The target was a phosphotyrosine protein phosphatase I domain-containing protein from Bacillaceae.

Target sequence: MRLLYVCTGNTCRSPMAAALTEKLGKELALPYALEVRSRGLYAAPGDPLSQYAREALGERGIEMEHQAAMLEEEDMKWADLVLTMTMQHKRHLWEEFPDFQDKTFTLKEYIREHGPQKAAGADAEATGASPAAEAEGPEESKAKQPQESGESGDGPDDFSWEYLESYFSSLDVRDPFGGELEVYRQTRDELEENIRHLLQLLAASVSQPEDAL

Starting minibinder sequence: SEDELILILVKSPKFARKMIEFMRKRFGGDKRIVEAIDELERLVEEAERGNEEAYKEAVKAFKEASRIIREQHGPIGQFYYEQLIEAVRKKLQ

Predicted structure:
């Protein structure tokens, strides 16, 4: 199983995801070999892991040498599954690499789509609480209509565009850039939890009942 | 009856515009979805200019976009679709 994690700069989210995946993969008795890469859409090649990402990983016993790398088509061909940190990253890859759309998801979207868990809407309310809402990242919050939800005037009265936007925003792993170490810890903890679910899903899909005997 | 619910969505001018914008933002990486959204937008605009028969074709375009979204995005695409349809269904209750 070849996993590719993608973020913008390849100095925070995607290398942390890759490192956590390798650590958790060793802890789980996976039925297949696990190979992991991380890449950036706008990486400066050779950039090191950010200071706070290194510290947050160090608290989990992870020491790594990292050099940022730009995503290339060869990486898309190599991967069995491409996991982006945000919907915006996924859209970028779908536009640039249309032949690989069917293996490209956000991390949290993939888990939601393939997990046997509760209804998707329930998690949005629980996880989309106030602390996460502000971290949409500058580019995404600039996108468009800032706050006209619920006042459209026509169409269904009970419909809330704000609720729907919050639900889909909850499927992103927020950029910790500009935050203190605690924001990076929160990002690490979110990644670790989701990656544990991912690896369990992948192990289950390989270990089908007929294969188990 | 589902067609009737969808017709309400596409005949609501400000809602339909916001709906189209949302679909492009969240699902606009798939070319088939983009083509269906473009067709939906064109038909809604034509209907608003006086060709009310275009709303029937807009219902078909919405259903095609929604079908592809649900096919490609599984439970997430289904959740989006259900939020729209249920809101209209509740309004008719």
């Amino acid at each position: 199983m070849r996993l590719l994690y993608v973020c913008t700069g390849n100095t925070c989210r995607s290398p942390m995801a890759a490192a956590l995946t390798e650590k958790l993969g060793k802890e789980l008795a996976l039925p297949y070999a696990l190979e992991v890469r991380s890449r950036g859409l706008y990486a400066a090649p050779g950039d090191p892991l950010s200071q706070y990402a290194r510290e947050a990983l160090g608290e989990r016993g992870i020491e790594m040498e990292h050099q940022a790398a730009m995503l290339e088509e060869e990486d898309m061909k190599w991967a069995d599954l491409v996991l982006t940190m945000t919907m915006q990253h996924k859209r970028h890859l779908w536009e640039e690499f249309p032949d690989f759309q069917d293996k490209t998801f956000t991390l949290k979207e993939y888990i939601r789509e393939h997990g046997p868990q509760k209804a998707a809407g329930a998690d949005a309310e629980a996880t989309g609480a106030s602390p996460a809402a502000e971290a949409e990242g500058p580019e995404e919050s600039k996108a468009k209509q800032p706050q006209e939800s619920g006042e459209s005037g026509d169409g269904p009265d009970d419909f809330s565009w704000e609720y729907l936007e919050s639900y889909f925003s909850s499927l992103d792993v927020r950029d910790p850039f500009g935050g203190e170490l605690e924001v990076y810890r929160q990002t690490r903890d979110e990644l670790e939890e989701n990656i544990r679910h991912l690896l369990q899903l992948l192990a289950a899909s390989v270990s089908q009942p007929e294969d188990a005997l | 009856s589902e067609d009737e619910l969808i017709l309400i969505l596409v005949k609501s001018p400000k809602f339909a515009r916001k709906m189209i914008e949302f679909m492009r933002k969240r699902f606009g990486g798939d070319k088939r979805i983009v083509e269906a959204i473009d067709e939906l937008e064109r038909l809604v605009e034509e209907a608003e200019r006086g060709n009310e028969e275009a709303y029937k074709e807009a219902v078909k375009a919405f259903k095609e976009a929604s079908r592809i979204i649900r096919e490609q995005h599984g439970p997430i695409g289904q959740f989006y679709y259900e939020q729209l349809i249920e809101a209209v269904r509740k309004k008719l209750q």

All structures and outcomes described here were predicted by a model, and none was measured in an experiment.

## Mutant 1: R24A

R24A, in the binder's second helix, left predicted binding about the same. Arg24 had only grazed the target's Arg91, and alanine made no lasting contact, so there was probably little to lose. The starting design remained the reference, the best design so far, on which each new mutant was built and against which it was judged.

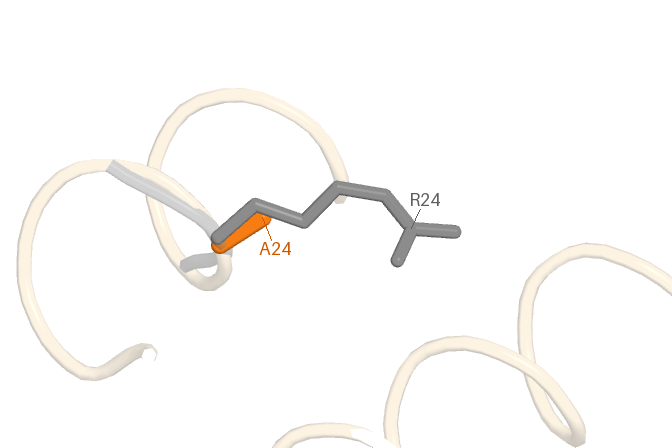
R24A with the old binder laid onto the new pose, the old side chain in gray and the new in orange; target residues, blue in close-ups, are too distant to appear here. Dashes in these pictures mark polar contacts in a single prediction; the text counts only contacts that most of the models share.

## Mutant 2: F22E/F79L

With F22E/F79L, in helices 2 and 5, the modelled interface deteriorated. The binder's Phe22 had rested against the target's Trp161, Leu164, Glu165 and Phe168, and its Phe79 against the target's Tyr163, Leu164 and Tyr167. The mutant could not be placed reliably, so its contacts were unknown. A carboxylate among hydrophobic side chains and beside Glu165 was a plausible liability, although the two substitutions were not separated here. Neither was kept.

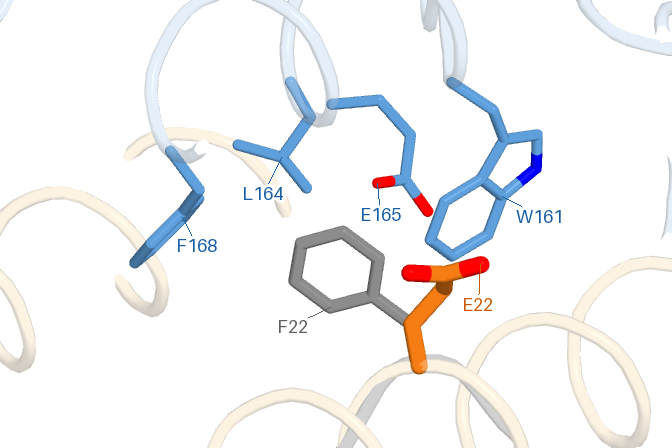
F22E laid onto the earlier design's pose, with target residues Trp161, Leu164, Glu165 and Phe168.

## Mutant 3: R26W

R26W, in helix 2, was predicted to strengthen binding. Arg26 had formed a salt bridge with the target's Glu165 and leaned on its Phe168. Tryptophan replaced the salt bridge with a hydrogen bond to the same glutamate and lay against Glu165, Phe168 and Ser169. An indole offers both a broad nonpolar face and an NH donor, which probably suited a spot where an aromatic ring adjoined an acid. This mutant became the reference.

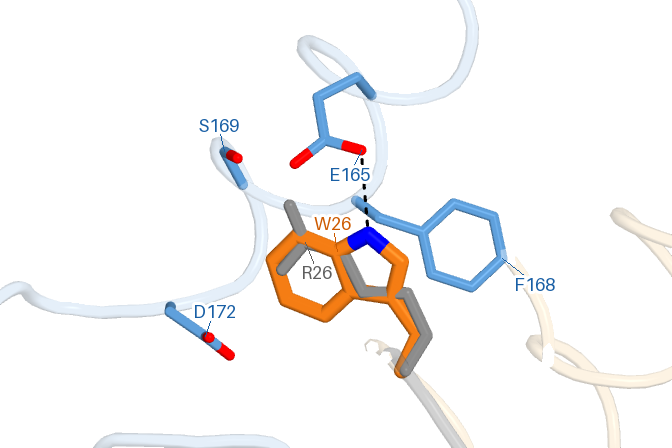
R26W with the old binder laid onto the new pose, beside target residues Glu165, Phe168, Ser169 and Asp172.

## Mutant 4: F79L

On its own, F79L in helix 5 made the design neither more nor less likely to bind, by the model. In the new reference, Phe79 touched the target's Leu164, Tyr167 and Phe168. Leucine reached only Tyr167, and the binder's Tyr80 also lost Phe168. That tolerance suggested Glu22 had been the main problem in mutant 2, though the background differed. Phe79 stayed.

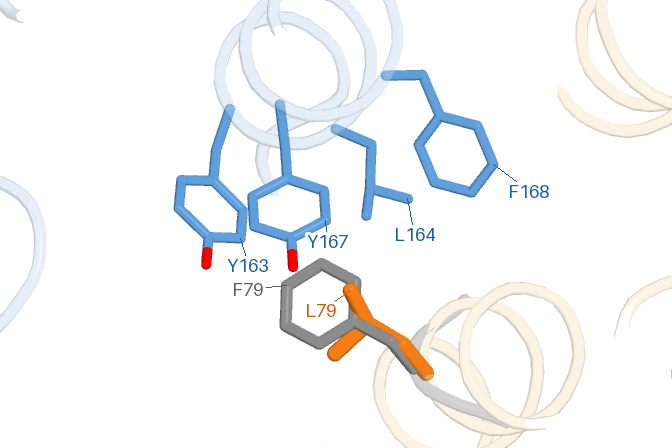
F79L with target residues Tyr163, Leu164, Tyr167 and Phe168.

## Mutant 5: G74E

G74E, in the loop between helices 4 and 5, was computed to be roughly neutral. Gly74 had only brushed the target's Trp94. The glutamate brought a negative charge near the target's Glu113, while the binder's Pro75 gained contact with the target's Lys118. The repulsion may have been weak or offset by that gain. The reference did not change.

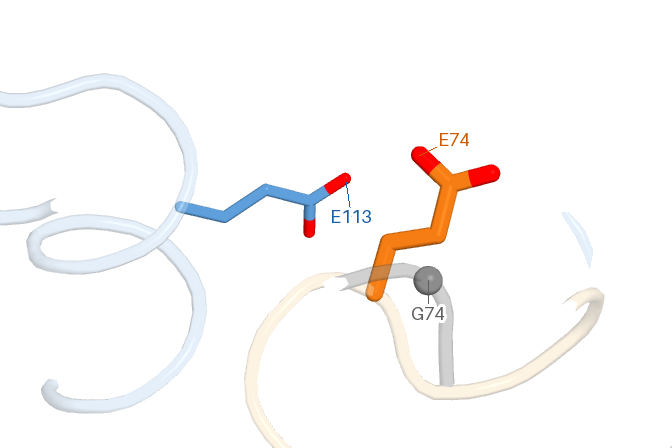
G74E with the old binder laid onto the new pose, near the target's Glu113.

## Mutant 6: F79M

The modelled interface was about as good with F79M as without it. From the same helix 5 site, methionine met the target's Leu164, Tyr167 and Phe168, just as phenylalanine had. A flexible nonpolar chain could apparently stand in for the ring, but it brought no advantage and was not carried forward.

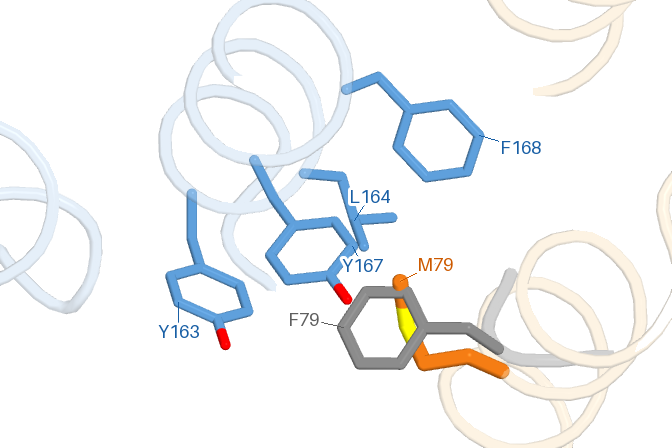
F79M with target residues Tyr163, Leu164, Tyr167 and Phe168.

## Mutant 7: K14R/F22L

K14R/F22L changed two positions in helix 2, and the modelled interface improved greatly. Lys14 had made a salt bridge with the target's Glu151 and a backbone hydrogen bond to its Asp154. Arg14 gave up the bridge, kept the hydrogen bond and settled against Asp154. Leu22 retained the target's Trp161 and Glu165 but no longer reached Leu164 or Phe168 as Phe22 had.

Contacts changed elsewhere too. The binder's Lys18 gained a salt bridge to Glu165, its Trp26 reached Leu164, and its Leu84 reached Trp161. Meanwhile its Met19 lost Trp161 and its Lys25 lost a bridge to Glu165. A smaller residue at position 22 may have let the surrounding side chains fit the target helix better, but neither substitution was tested alone, so the credit belonged to the pair. Both joined Trp26 in the new reference.

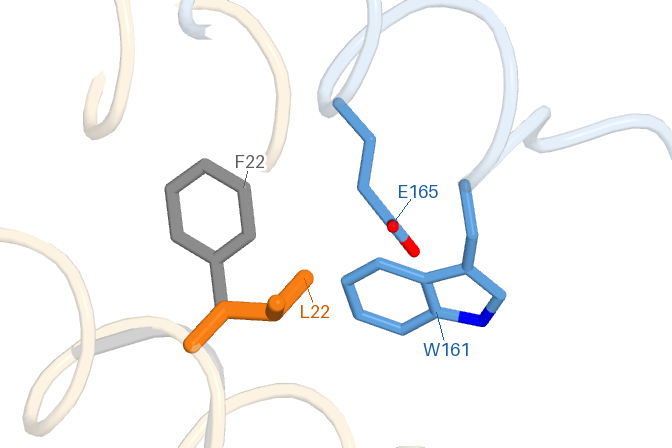
F22L with the old binder laid onto the new pose, beside target residues Trp161 and Glu165.

## Mutant 8: E86D

Shortening an acid in helix 5 with E86D had no appreciable effect on predicted binding. Neither side chain made a persistent contact with the target. The binder's Ser12 lost its hydrogen bond to the backbone of the target's Gly155, at no evident cost. The reference was retained.

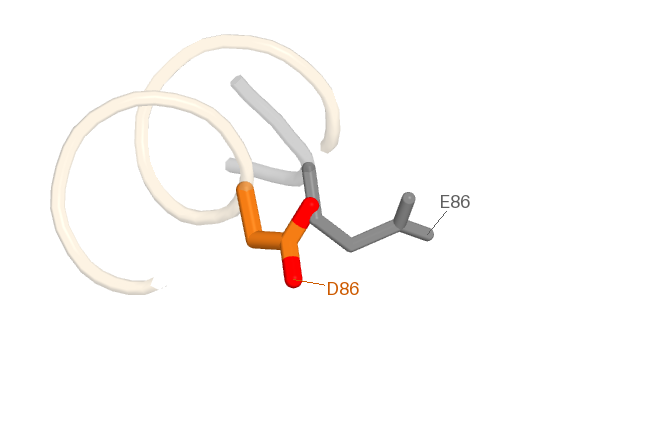
E86D, with no target residue near enough to be drawn.

## Mutant 9: G29K

G29K, in the loop after helix 2, made the design far less likely to bind, by the model. Gly29 had formed a main-chain hydrogen bond with the backbone of the target's Glu95. No trustworthy arrangement emerged for the mutant, which was dropped. Lysine near an acid might look attractive, but glycine can adopt backbone angles that other residues find costly, and this loop may have needed that freedom or simply lacked room for a side chain.

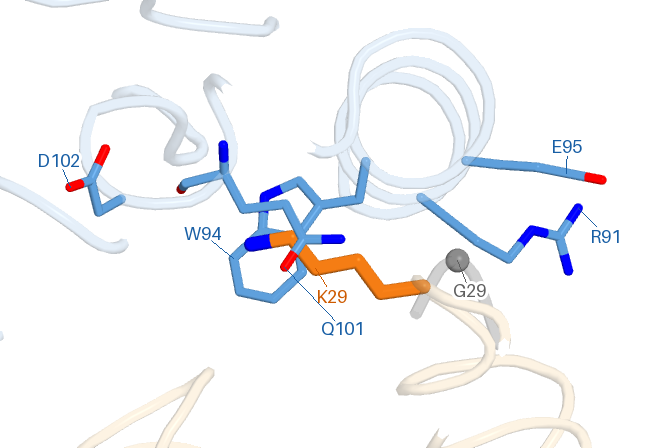
G29K laid onto the earlier design's pose, with target residues Arg91, Trp94, Glu95, Gln101 and Asp102.

## Mutant 10: S12A/L22F

S12A/L22F, which altered the loop before helix 2 and restored the original Phe22, was computed to be strongly unfavorable. Ala12 still touched the target's Asp154 but lacked serine's hydrogen bond to Gly155. Phe22 kept the target's Trp161, lost Glu165 and regained Leu164 and Phe168, and the binder shifted on the target.

Several changes from mutant 7 were reversed: the binder's Lys25 replaced its Lys18 in the bridge to Glu165, its Met19 returned to Trp161, and its Trp26 lost Leu164. Its Gly29 also lost the bond to the target's Glu95. This fitted the idea that Phe22 crowded its neighbors, though Ala12 could have contributed. The pair was discarded.

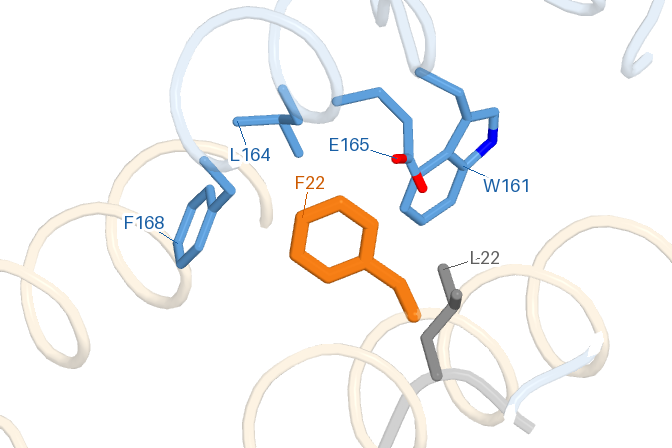
L22F with target residues Trp161, Leu164, Glu165 and Phe168.

## Mutant 11: D30S/I76M

D30S/I76M, in the loop after helix 2 and near the start of helix 5, was predicted to weaken binding greatly. Asp30 had only skimmed the target's Trp94 and Gln101, whereas serine rested on Trp94. Ile76 had sat among the target's Met87, Glu109, Tyr167, Phe168 and Leu171, and methionine kept all but Tyr167. This mutant alone could not show which substitution was responsible, and neither was kept.

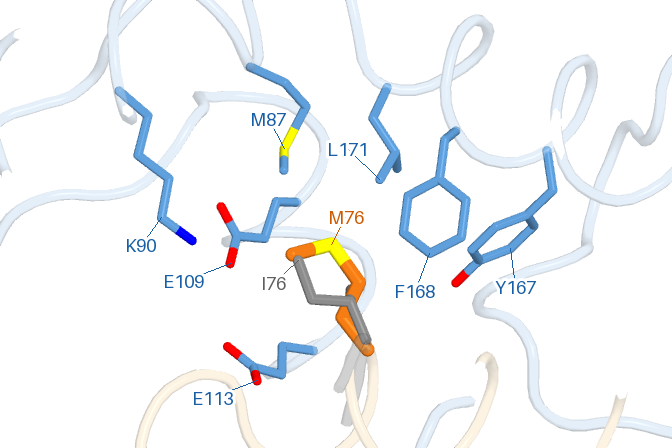
I76M in the double mutant, with target residues including Met87, Glu109, Tyr167, Phe168 and Leu171.

## Mutant 12: I76M

With I76M alone, the modelled interface again deteriorated sharply. Contact with the target's Tyr167 was lost as before. This substitution was therefore enough to produce a large drop, while the effect of D30S remained unknown. Isoleucine is compact and branched near the backbone, and it probably filled this largely hydrophobic site better than the longer, more flexible methionine. Ile76 stayed.

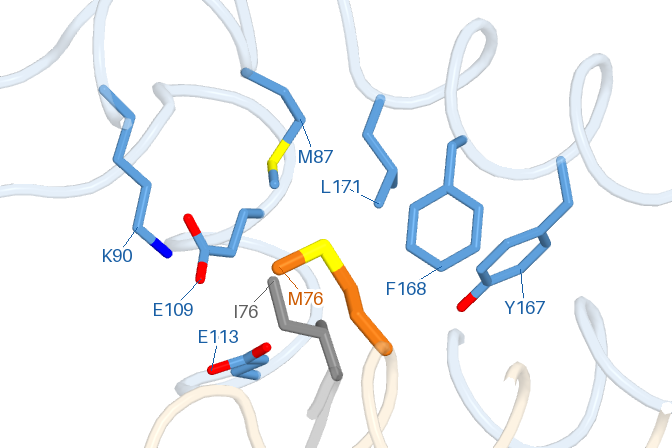
I76M with target residues Met87, Lys90, Glu109, Glu113, Tyr167, Phe168 and Leu171.

## Mutant 13: L9Y

L9Y, in helix 1, was computed to be unfavorable. Both leucine and tyrosine lay against the target's Pro156, and the binder's Lys91 gained contact with the adjacent Gly155. However, the binder's Ser12 lost its hold on the target's Asp154 and Gly155, and its Arg14 lost the backbone hydrogen bond to Asp154. The larger ring may have nudged this target loop away from those residues. Leu9 was retained.

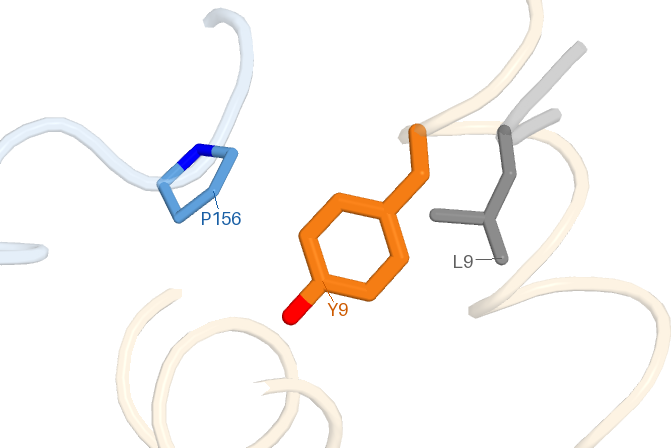
L9Y beside the target's Pro156.

## Mutant 14: F15P/F79P

F15P/F79P put prolines into helices 2 and 5 and left the design much less likely to bind, by the model. The binder's Phe15 had covered the target's Gly155, Pro156, Phe159 and Trp161, while its Phe79 met Tyr163, Leu164 and Tyr167. The mutant's position on the target was too uncertain to interpret. Proline lacks the amide hydrogen a helix uses, so helix distortion probably compounded the loss of nonpolar surface. The damage could not be assigned to either site, and both substitutions were dropped.

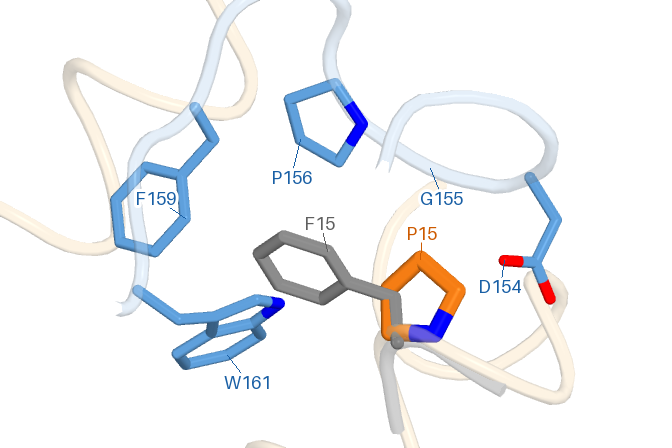
F15P laid onto the earlier design's pose, with target residues Asp154, Gly155, Pro156, Phe159 and Trp161.

## Mutant 15: F15W/K25E

The helix 2 pair F15W/K25E was predicted to weaken binding. Trp15 kept the target's Phe159 and Trp161 but lost Gly155 and Pro156, and the binder's Leu9 and Ser12 also let go of that loop. Lys25 had been only marginally in contact with the target's Arg91 and Glu165, while Glu25 made a backbone hydrogen bond to Arg91. The bulkier indole may have displaced the loop, though the charge reversal could also have mattered. The reference stood.

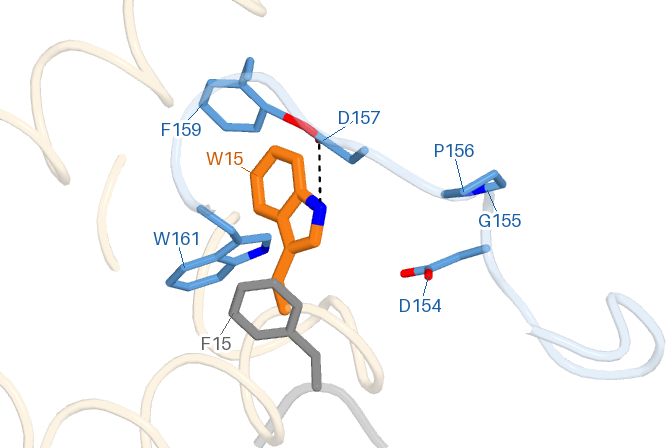
F15W with target residues Asp154, Gly155, Pro156, Asp157, Phe159 and Trp161.

## Mutant 16: G28T

After G28T, in the loop following helix 2, the modelled interface deteriorated severely. Glycine and threonine each made only glancing contact with the target's Arg91, but the binder's neighboring Gly29 lost its backbone bond to the target's Glu95. A beta-branched residue restricts the backbone, so an altered loop shape was a likely explanation. Gly28 stayed.

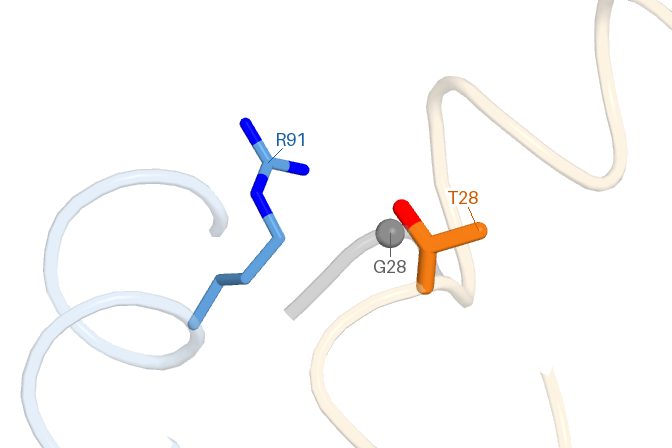
G28T beside the target's Arg91.

## Mutant 17: S12M/A87T

S12M/A87T, in the loop before helix 2 and in helix 5, made binding less likely, by the model. Met12 lost serine's hydrogen bond and only brushed the target's Asp154, Gly155 and Pro156. Thr87 touched the target's Pro156 and Phe159, as alanine had. The binder's Leu9 and Val88 both lost Pro156, and its Lys91 traded a hydrogen bond to Gly155 for contact with Pro156. Extra bulk at either site could have unseated the target loop. Neither substitution was kept.

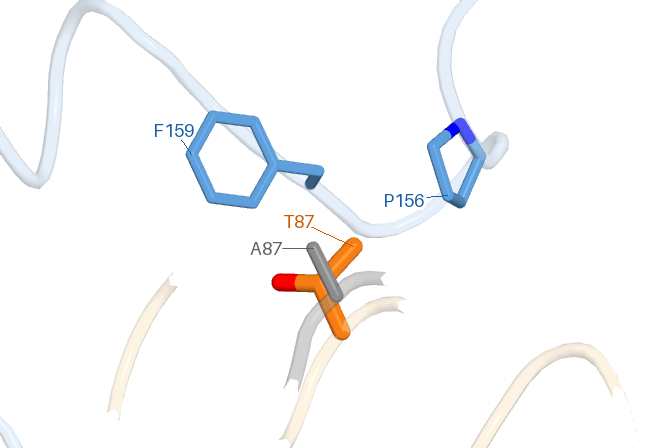
A87T with target residues Pro156 and Phe159.

## Mutant 18: R24W/D30N

R24W/D30N, in helix 2 and the loop after it, was computed to be highly unfavorable. Trp24, like arginine, hardly reached the target's Arg91, and position 30 exchanged faint contacts with the target's Trp94 and Gln101 for one with Glu95. These direct contacts explained little. Elsewhere, the binder's Gly29 lost its bond to Glu95 and its Leu9 lost the target's Pro156, suggesting an indirect disturbance from one or both substitutions. The pair was discarded.

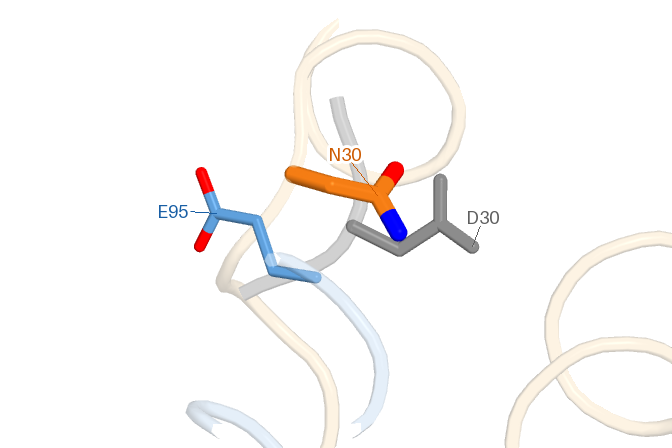
D30N with the old binder laid onto the new pose, near the target's Glu95.

## The final design and what the predictions favor

The best design overall was mutant 7, which carried K14R/F22L/R26W and was far more likely to bind than the starting design, by the model.

Final sequence: SEDELILILVKSPRFARKMIELMRKWFGGDKRIVEAIDELERLVEEAERGNEEAYKEAVKAFKEASRIIREQHGPIGQFYYEQLIEAVRKKLQ

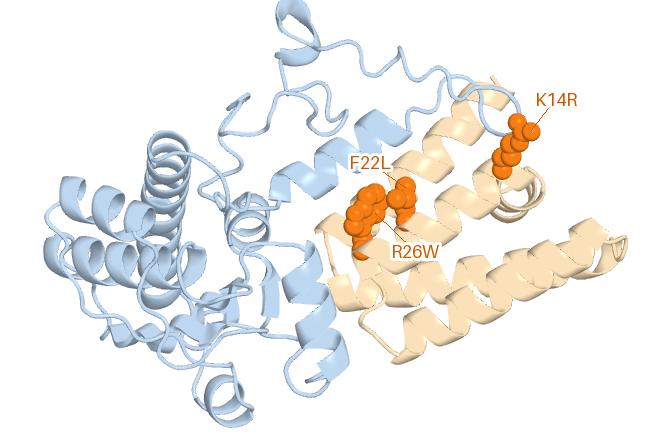
The whole final complex, with the target in pale blue, the binder in pale orange and the side chains changed by K14R/F22L/R26W as orange spheres.

The predictions favored closely fitted nonpolar side chains along the target's helical surface from Trp161 to Leu171. On the binder, that meant tryptophan at 26, supported by Phe27 and Tyr80 around the target's Phe168, and branched isoleucine at 76, where methionine was costly. Leucine at 22 was favored together with arginine at 14, in an arrangement where the binder's Lys18 paired with the target's Glu165. Position 79 was more forgiving, accepting phenylalanine, leucine or methionine in the background tested.

The target loop from Asp154 to Phe159 was held by the binder's Leu9, Ser12, Arg14, Phe15, Leu84, Ala87, Val88 and Lys91. Here the model favored nonpolar side chains around Pro156 and Phe159, with a small polar residue at 12. Every mutant that enlarged position 9, 12, 15 or 87 fared worse, although only L9Y was tested alone.

The model also favored glycine at binder positions 28 and 29, where the backbone approached the target's Glu95. Every mutant that lost that hydrogen bond suffered a large predicted drop. The changes to avoid, on these predictions, were side chains on those glycines, methionine at 76, extra bulk around the target's Pro156 and, with less certainty because they came in pairs, an acid at 22 or prolines in the contacting helices.